The target is antibiotic biosynthesis monooxygenase.

Target sequence: MIKVLIERVIAEGLEVPYEAAARNILQRAIQSPGYLFGESFIDMQRPNYRFVIVTWQNYHSWERWEQSPERRECLDAFAPLLLEEEKITLLEPL

Starting antibody Fv, numbered sequentially along each chain: VH: EVQLLESGGGLVQPGGSLRLSCAASGFTFSSYAMGWVRQAPGKGLEWVSSILPVGDPTYYADSVKGRFTISRDNSKNTLYLQMNSLRAEDTAVYYCAKNKTNRAAPQFAYWGQGTLVTVSS VL: DIQMTQSPSSLSASVGDRVTITCRASQYIDKFLNWYQQKPGKAPKLLIYSASSLQSGVPSRFSGSGSGTDFTLTISSLQPEDFATYYCQQYRSARLTFGQGTKVEIK

Folding the sequences together gives this model.
Amino acid sequence: MIKVLIERVIAEGLEVPYEAAARNILQRAIQSPGYLFGESFIDMQRPNYRFVIVTWQNYHSWERWEQSPERRECLDAFAPLLLEEEKITLLEPL
Amino acid sequence: EVQLLESGGGLVQPGGSLRLSCAASGFTFSSYAMGWVRQAPGKGLEWVSSILPVGDPTYYADSVKGRFTISRDNSKNTLYLQMNSLRAEDTAVYYCAKNKTNRAAPQFAYWGQGTLVTVSS
Amino acid sequence: DIQMTQSPSSLSASVGDRVTITCRASQYIDKFLNWYQQKPGKAPKLLIYSASSLQSGVPSRFSGSGSGTDFTLTISSLQPEDFATYYCQQYRSARLTFGQGTKVEIK
């Protein structure tokens, strides 16, 4: 079991279209083999800073999804809403 | 190479309308956010409007909201600005601008030569 | 909207001078700031993006620094082709705003 931390910085004023696009990519990820759980968070002091923590069965399940054409298509839909590329950090239990 | 070619400028009376066009080439037009920036004679730069790759959402400066409409036709690689209820303060050179990347909010890196709009009685 | 204020509004300098232009945002914009150069009768040209990143093809005598609300464009050794008007622009908000410009003139 692994956790994937995803950090995104959204242009101020584009939060609503971002949230719609983020729901779509989550909807697609839920159907991918090895997806377990996901939660979305907002920085309490900087609402444009968004965090997603997703749990996958193993690294291979995440890698298959991460490299999929389906994920690429979803990312292309919201990449213009970000101020910079998303940051991805892979985590395993201690 | 990126090319942006504006057209449709001219002289118009207050309250009139014009439609600006920007023909784009040298890049995958449908993948990039685009915008319009204007410059009144002897003045600084003013952002007018932006449009995302799929044509939605659109954003406007307060000075033009409700009067101007940005649109795009991705099958023709063309950006548009419909300008209604024109005022003397809308007199400016209008630049078409392309975002630097398809992966971030507008950082306009490529600009057309501009088209002059003159609003005069 | 986020207001961008440049200083000075104009300056006179000689070839070889070090030139510094400042830009202040009315609220926190992190590093999401561009610098543009514009010569008379020409479209603006991107010099610096993300406060300090040099755009491809821009001479290394140009540099940008700062974050948050206070930003600086520096020309280390002014050249004849650098006499122009310079604009800062924030993109932290989808509602883009420019500074009023700084005209750099020959002394």
């Amino acid at each position: 079991m692994i956790k994937v931390l995803i950090e995104r910085v959204i242009a101020e004023g584009l939060e609503v279209p971002y949230e719609a696009a983020a729901r779509n990519i989550l909807q697609r990820a839920i159907q991918s083999p090895g997806y377990l759980f996901g939660e979305s968070f907002i920085d309490m002091q900087r609402p444009n800073y968004r965090f997603v923590i997703v749990t996958w069965q193993n690294y291979h399940s995440w890698e298959r999804w991460e490299q999929s054409p389906e994920r690429r298509e979803c990312l292309d839909a919201f990449a213009p809403l970000l101020l910079e590329e998303e940051k991805i950090t892979l985590l395993e239990p201690l | 190479e990126v090319q942006l070619l504006e057209s449709g400028g001219g002289l118009v009376q207050p309250g009139g309308s014009l439609r600006l066009s920007c023909a784009a080439s040298g890049f995958t037009f449908s993948s990039y956010a685009m915008g319009w920036v204007r410059q009144a004679p002897g003045k600084g730069l003013e952002w007018v409007s932006s449009i995302l790759p799929v044509g939605d959402p659109t954003y406007y400066a307060d000075s033009v909201k409700g009067r101007f409409t940005i649109s795009r036709d991705n099958s023709k690689n063309t950006l548009y600005l419909q300008m209604n209820s024109l005022r003397a303060e809308d007199t400016a050179v209008y630049y078409c601008a392309k975002n630097k990347t398809n992966r971030a909010a507008p950082q306009f890196a490529y600009w057309g030569q501009g088209t002059l709009v003159t609003v005069s009685s | 909207d986020i207001q961008m204020t440049q200083s000075p509004s104009s300056l006179s300098a000689s070839v070889g001078d070090r030139v510094t232009i400042t830009c202040r945002a009315s609220q926190y914009i992190d590093k999401f700031l561009n610098w543009y150069q514009q010569k008379p009768g020409k479209a603006p040209k991107l010099l610096i993006y993300s406060a300090s990143s040099l755009q491809s093809g821009v001479p290394s005598r140009f540099s940008g620094s700062g974050s948050g609300t206070d930003f600086t464009l520096t020309i280390s050794s002014l050249q004849p082709e650098d006499f122009a008007t310079y604009y800062c622009q924030q993109y932290r908000s989808a509602r883009l705003t420019f500074g009023q410009g700084t005209k750099v003139e020959i002394k």

All structures here are computed rather than measured, and each verdict on binding is a prediction from the modeled interface.

The first variant, light-chain p.Tyr91Trp + p.Ser93Gly, scored far below the starting design. In CDR-L3, Tyr91 had grazed target Leu83 and Ser93 had rested against target Glu12. The variant had no reliable pose, so neither mutation could be singled out.

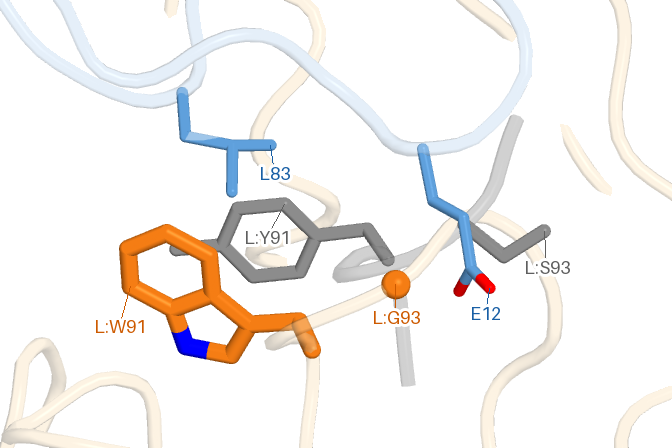
Light-chain p.Tyr91Trp + p.Ser93Gly near target Glu12 and Leu83, with old side chains gray, new ones orange and target residues blue. The close-ups each come from a single predicted structure, whose polar contacts are dashed; the text follows the consensus of the predictions, so the two can differ.

Light-chain p.Lys31Asn + p.Ala94Trp also scored far below the start. Lys31 had formed a salt bridge with target Glu84, while Ala94 had touched target Leu14 and made a backbone hydrogen bond with target Glu12. The lost charge or added bulk may have mattered, but no dependable pose emerged.

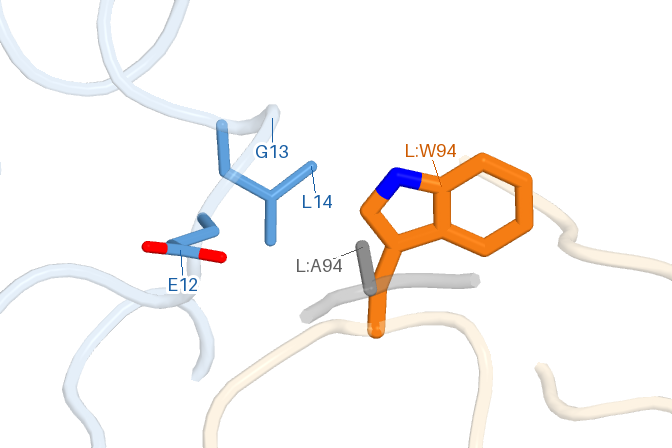
Light-chain p.Ala94Trp with target Glu12, Gly13 and Leu14.

Heavy-chain p.Arg103Tyr + light-chain p.Phe32Arg scored above the start and became the running best. In CDR-H3, Tyr103 gave up arginine's salt bridge to target Glu85 but lay against target Ala79, Leu82, Glu84 and Glu85. In CDR-L1, Arg32 lost phenylalanine's contact with target Val9, kept Leu83, and added a hydrogen bond to Tyr49 and a salt bridge to Glu84. The pose shifted, and heavy-chain Ala105 gained a backbone hydrogen bond with target Leu83. Ring and charge each seemed better placed, though their contributions were not separated.

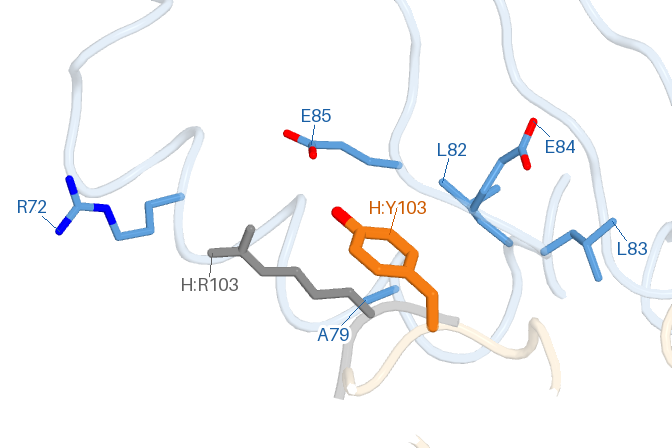
Heavy-chain p.Arg103Tyr with target Ala79, Leu82, Glu84 and Glu85.

Light-chain p.Tyr91Arg + p.Ser93Asn fell far below the running best. Both positions had been peripheral, and Asn93 remained so. Arg91 gained a salt bridge to target Glu84, but light-chain Arg32 left target Leu83 and light-chain Arg92 approached target Arg46. Crowded positive charges may have outweighed the new bridge.

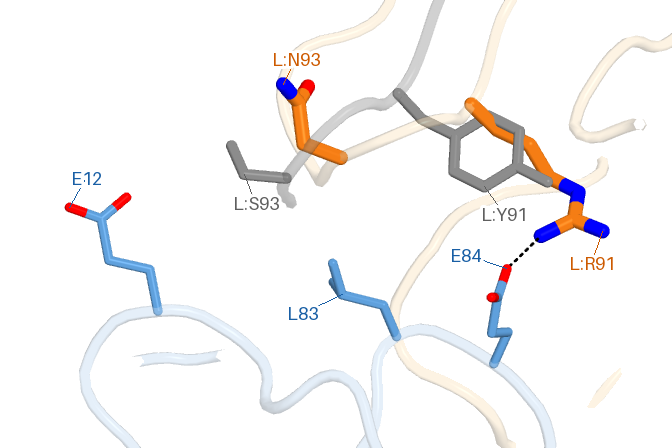
Light-chain p.Tyr91Arg + p.Ser93Asn with target Glu12, Leu83 and Glu84.

Heavy-chain p.Asn102Arg + light-chain p.Arg92Pro scored above the running best and replaced it. Asn102 had only skimmed target Asp76, Ala79 and Pro80, whereas the longer, positive Arg102 formed a salt bridge with Asp76. Light-chain position 92 merely brushed target Leu83 before and after, making the bridge the likelier, though unproven, source of the gain.

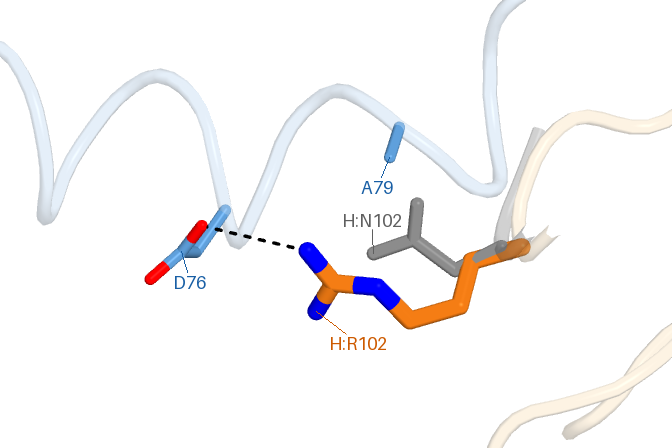
Heavy-chain p.Asn102Arg with target Asp76 and Ala79.

With heavy-chain p.Tyr103Arg + light-chain p.Arg32Lys, the design dropped far below the running best. It gave up the ring lying along target Ala79, Leu82, Glu84 and Glu85, and the arginine that reached both target Tyr49 and Glu84. No trustworthy pose remained to show what the replacements did.

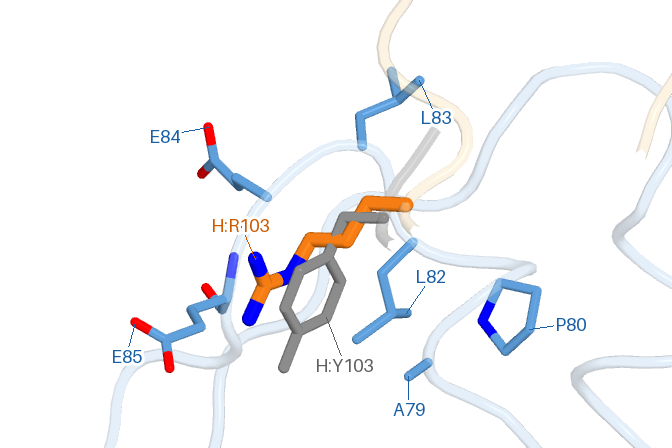
Heavy-chain p.Tyr103Arg with target Ala79, Leu82, Glu84 and Glu85.

Heavy-chain p.Tyr103Lys + light-chain p.Arg32Phe likewise scored far below the running best. Lys103 touched target Glu84 and Glu85 but lost Ala79 and Leu82. Phe32 lay against target Val9, Leu83 and Glu84 without arginine's polar bonds. Heavy-chain Arg102 also lost its salt bridge and Ala105 its backbone bond, suggesting that the damage spread along CDR-H3.

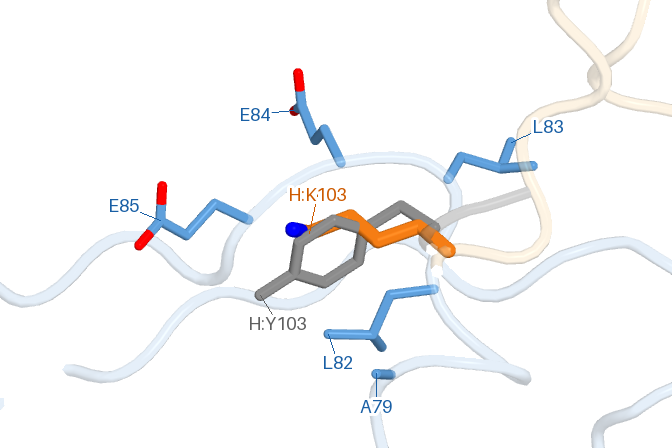
Heavy-chain p.Tyr103Lys with target Ala79, Leu82, Glu84 and Glu85.

Heavy-chain p.Tyr59Leu + p.Ala104Tyr came in below the running best. In CDR-H2, Leu59 traded tyrosine's hydrogen bond to the target Glu12 backbone for contact with Leu14. Tyr104 kept alanine's backbone bond to target Leu82, added one to Pro80, and touched Ala11, Leu14 and Leu81. However, heavy-chain Leu52 and Pro57 left target Leu14, and heavy-chain Ala105 lost its backbone bond. The new contacts apparently displaced more useful ones.

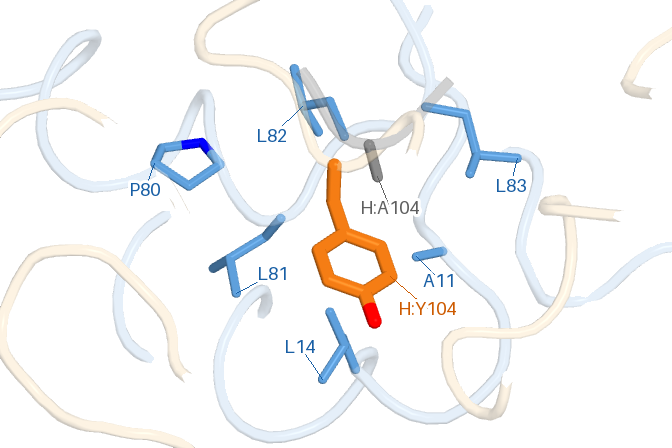
Heavy-chain p.Ala104Tyr with target Ala11, Leu14, Pro80, Leu81 and Leu82.

Heavy-chain p.Tyr59Ile + p.Arg102Val landed far below the running best. Ile59 touched target Leu14 but had no hydroxyl for the Glu12 backbone, and the short, neutral Val102 lost the bridge to target Asp76. Heavy-chain Ala105 again lost its backbone bond. Together, these polar losses plausibly explained the fall.

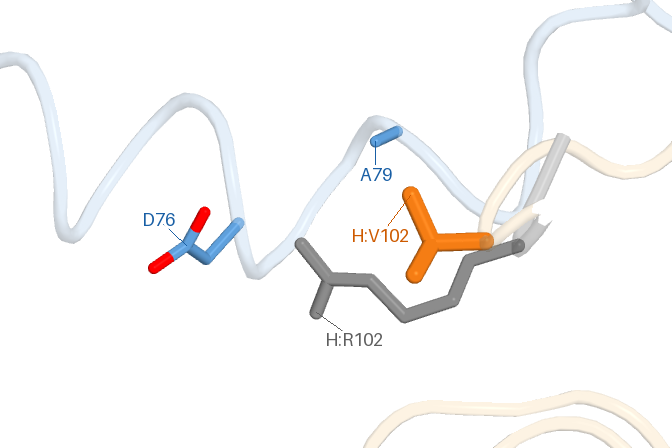
Heavy-chain p.Arg102Val with target Asp76 and Ala79.

Heavy-chain p.Leu52Ile + light-chain p.Tyr91Phe scored about level with the running best and was not kept. Ile52 touched target Leu14 more lightly than leucine had, while Phe91, like tyrosine, only grazed target Leu83. That tyrosine's hydroxyl seemed dispensable.

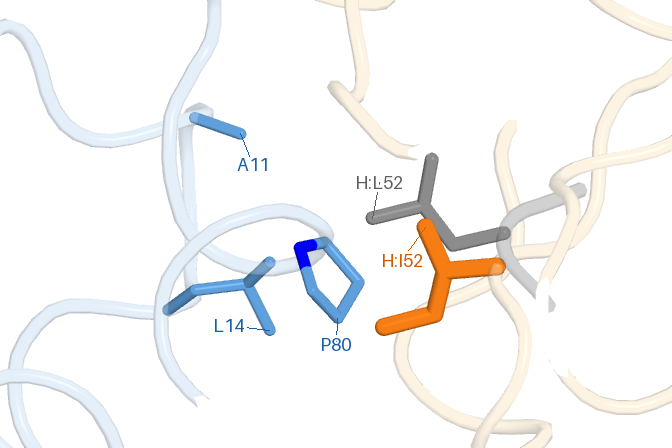
Heavy-chain p.Leu52Ile with target Ala11, Leu14 and Pro80.

Heavy-chain p.Leu52Thr + p.Pro57Val rose above the running best and was carried forward. Both CDR-H2 positions rested on target Leu14 before and after, so the contacts did not explain the gain. A subtler fit around that leucine was one possibility.

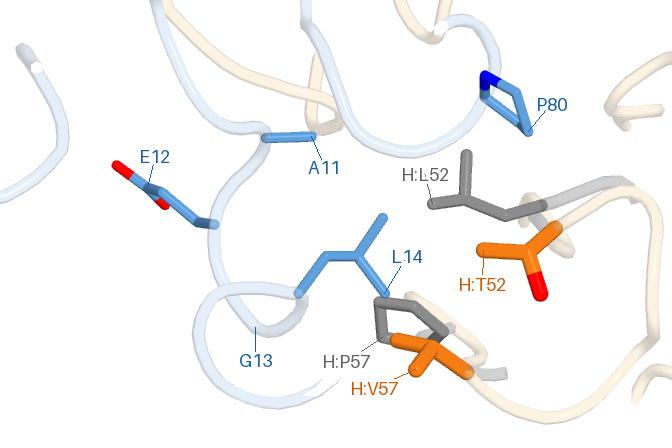
Heavy-chain p.Leu52Thr + p.Pro57Val with target Glu12, Leu14 and Pro80.

Heavy-chain p.Ala105Phe + light-chain p.Arg32Phe scored far below the running best. Alanine had both touched target Leu83 and bonded to its backbone, whereas Phe105 made no stable contact. Phe32 again gave up the polar bonds to target Tyr49 and Glu84. Light-chain Asp30 and Lys31, respectively, took over those partners, evidently without making up the loss.

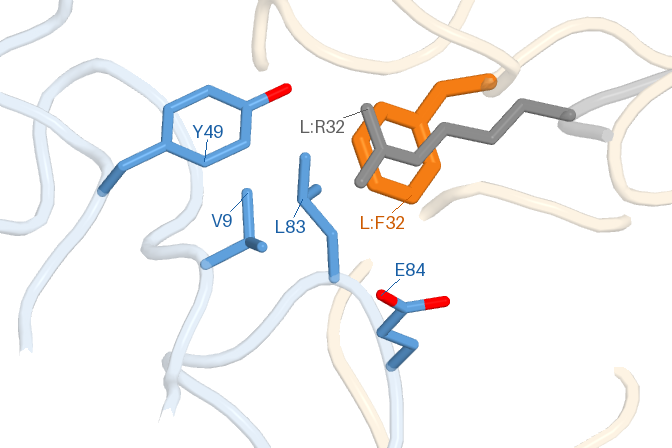
Light-chain p.Arg32Phe with target Val9, Tyr49, Leu83 and Glu84.

Heavy-chain p.Thr52Asn + p.Pro53Ser roughly tied with the running best, which stayed in place. Asn52 loosened the contact with target Leu14, and Ser53 loosened that with target Pro80. These nonpolar contacts appeared to tolerate some slack.

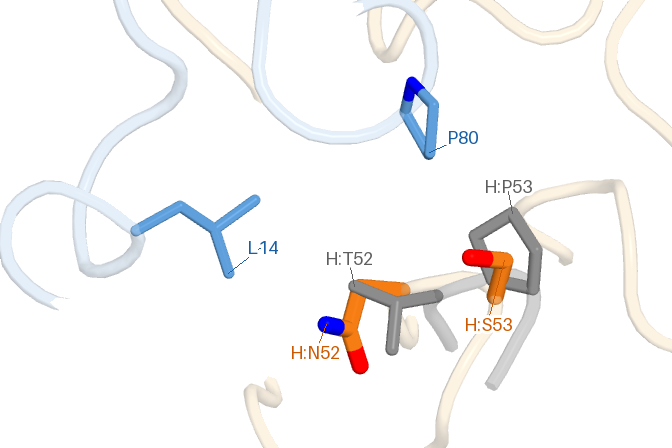
Heavy-chain p.Thr52Asn + p.Pro53Ser with target Leu14 and Pro80.

Heavy-chain p.Thr52Val + p.Ala105Asp sank far below the running best. Val52 kept threonine's contact with target Leu14. Asp105 still touched target Leu83 but lost the backbone bond, and light-chain Arg32 also left Leu83. Aspartate was the stronger suspect, since it put a negative charge against a leucine in an acidic loop.

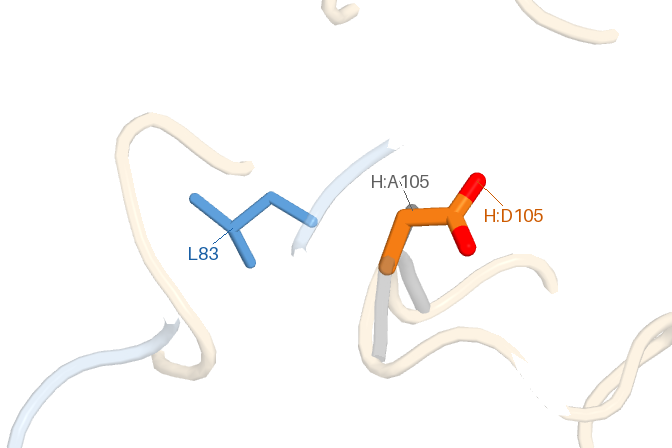
Heavy-chain p.Ala105Asp with target Leu83.

Heavy-chain p.Tyr103Leu + light-chain p.Arg32Ser scored far below the running best. Leu103 held target Ala79 and Glu84 but lost Leu82 and Glu85, while Ser32 kept none of arginine's contacts. Heavy-chain Ala105 lost its backbone bond too. Both replacements were probably too short to span their sites.

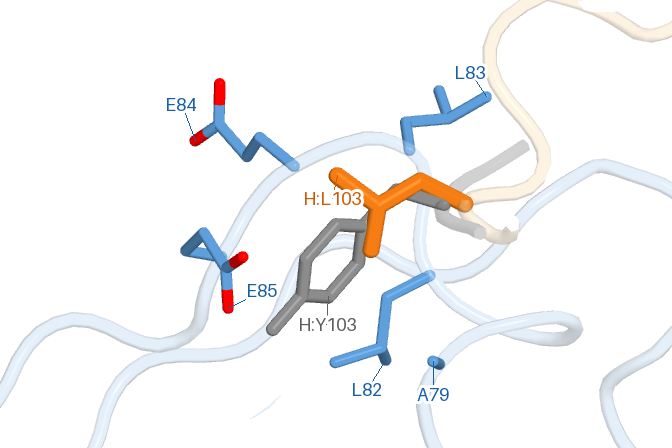
Heavy-chain p.Tyr103Leu with target Ala79, Leu82, Glu84 and Glu85.

Heavy-chain p.Tyr103His + light-chain p.Ser93Ile ended below the running best. His103 retained tyrosine's partners, and Ile93 reached target Ala11, Glu12 and Asn48, where serine had made only glancing contact. The contacts left the decline unexplained, although a smaller ring may have covered the same surface less well.

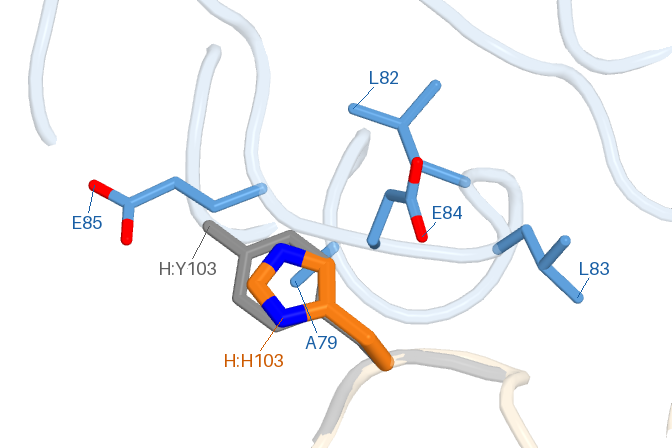
Heavy-chain p.Tyr103His with target Ala79, Leu82, Glu84 and Glu85.

Heavy-chain p.Ala105Leu + light-chain p.Ala94Trp scored far below the running best. Leu105 preserved both of alanine's interactions with target Leu83, and Trp94 reached target Ala11 and Glu12 where alanine had only brushed Leu83. Light-chain Arg32, however, lost its contact with target Leu83, hinting at crowding from either larger side chain.

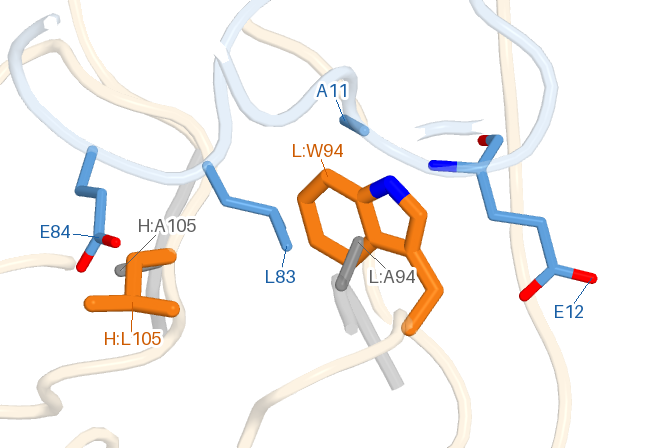
Heavy-chain p.Ala105Leu + light-chain p.Ala94Trp with target Ala11, Glu12 and Leu83.

The best design overall carried heavy-chain p.Leu52Thr + p.Pro57Val + p.Asn102Arg + p.Arg103Tyr and light-chain p.Phe32Arg + p.Arg92Pro. It scored far above the start, with a confidently predicted interface.

Final sequence: VH: EVQLLESGGGLVQPGGSLRLSCAASGFTFSSYAMGWVRQAPGKGLEWVSSITPVGDVTYYADSVKGRFTISRDNSKNTLYLQMNSLRAEDTAVYYCAKNKTRYAAPQFAYWGQGTLVTVSS VL: DIQMTQSPSSLSASVGDRVTITCRASQYIDKRLNWYQQKPGKAPKLLIYSASSLQSGVPSRFSGSGSGTDFTLTISSLQPEDFATYYCQQYPSARLTFGQGTKVEIK

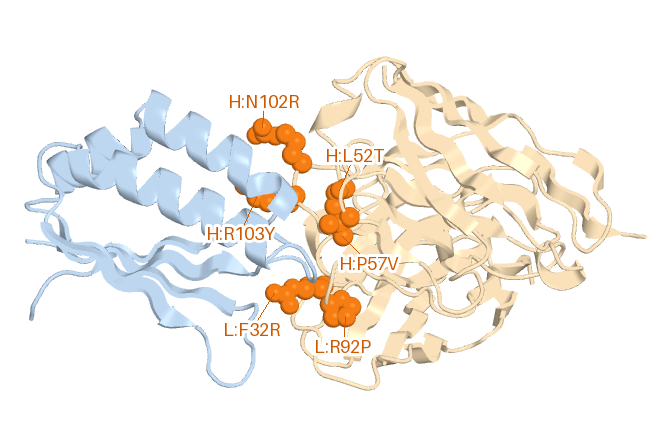
The final complex, with the target pale blue, the binder pale orange and side chains that differ from the start as orange spheres.

For this target, the predictions favored a binder centered on the stretch from Asp76 to Glu85. On the heavy chain, that meant arginine at 102 to pair with target Asp76, a broad tyrosine ring at 103, and small alanines at 104 and 105 bonding to the backbone of target Leu82 and Leu83. On the light chain, it meant arginine at 32, which engaged target Tyr49, Leu83 and Glu84 at once. At the edge, heavy-chain Tyr59 bonded to the target Glu12 backbone, compact Thr52 and Val57 covered target Leu14, and Pro53 met target Pro80, with some latitude at 52 and 53.

Because mutations came in pairs, the warnings were inferences too. The predictions disfavored replacing heavy-chain Tyr59, Arg102 or Tyr103 or light-chain Arg32, adding bulk at heavy-chain 104 or 105, and placing an acid at 105. They also disfavored tryptophan at light-chain 91 or 94 and arginine at 91. Extra contacts often failed to pay when those around target Leu83 were disturbed.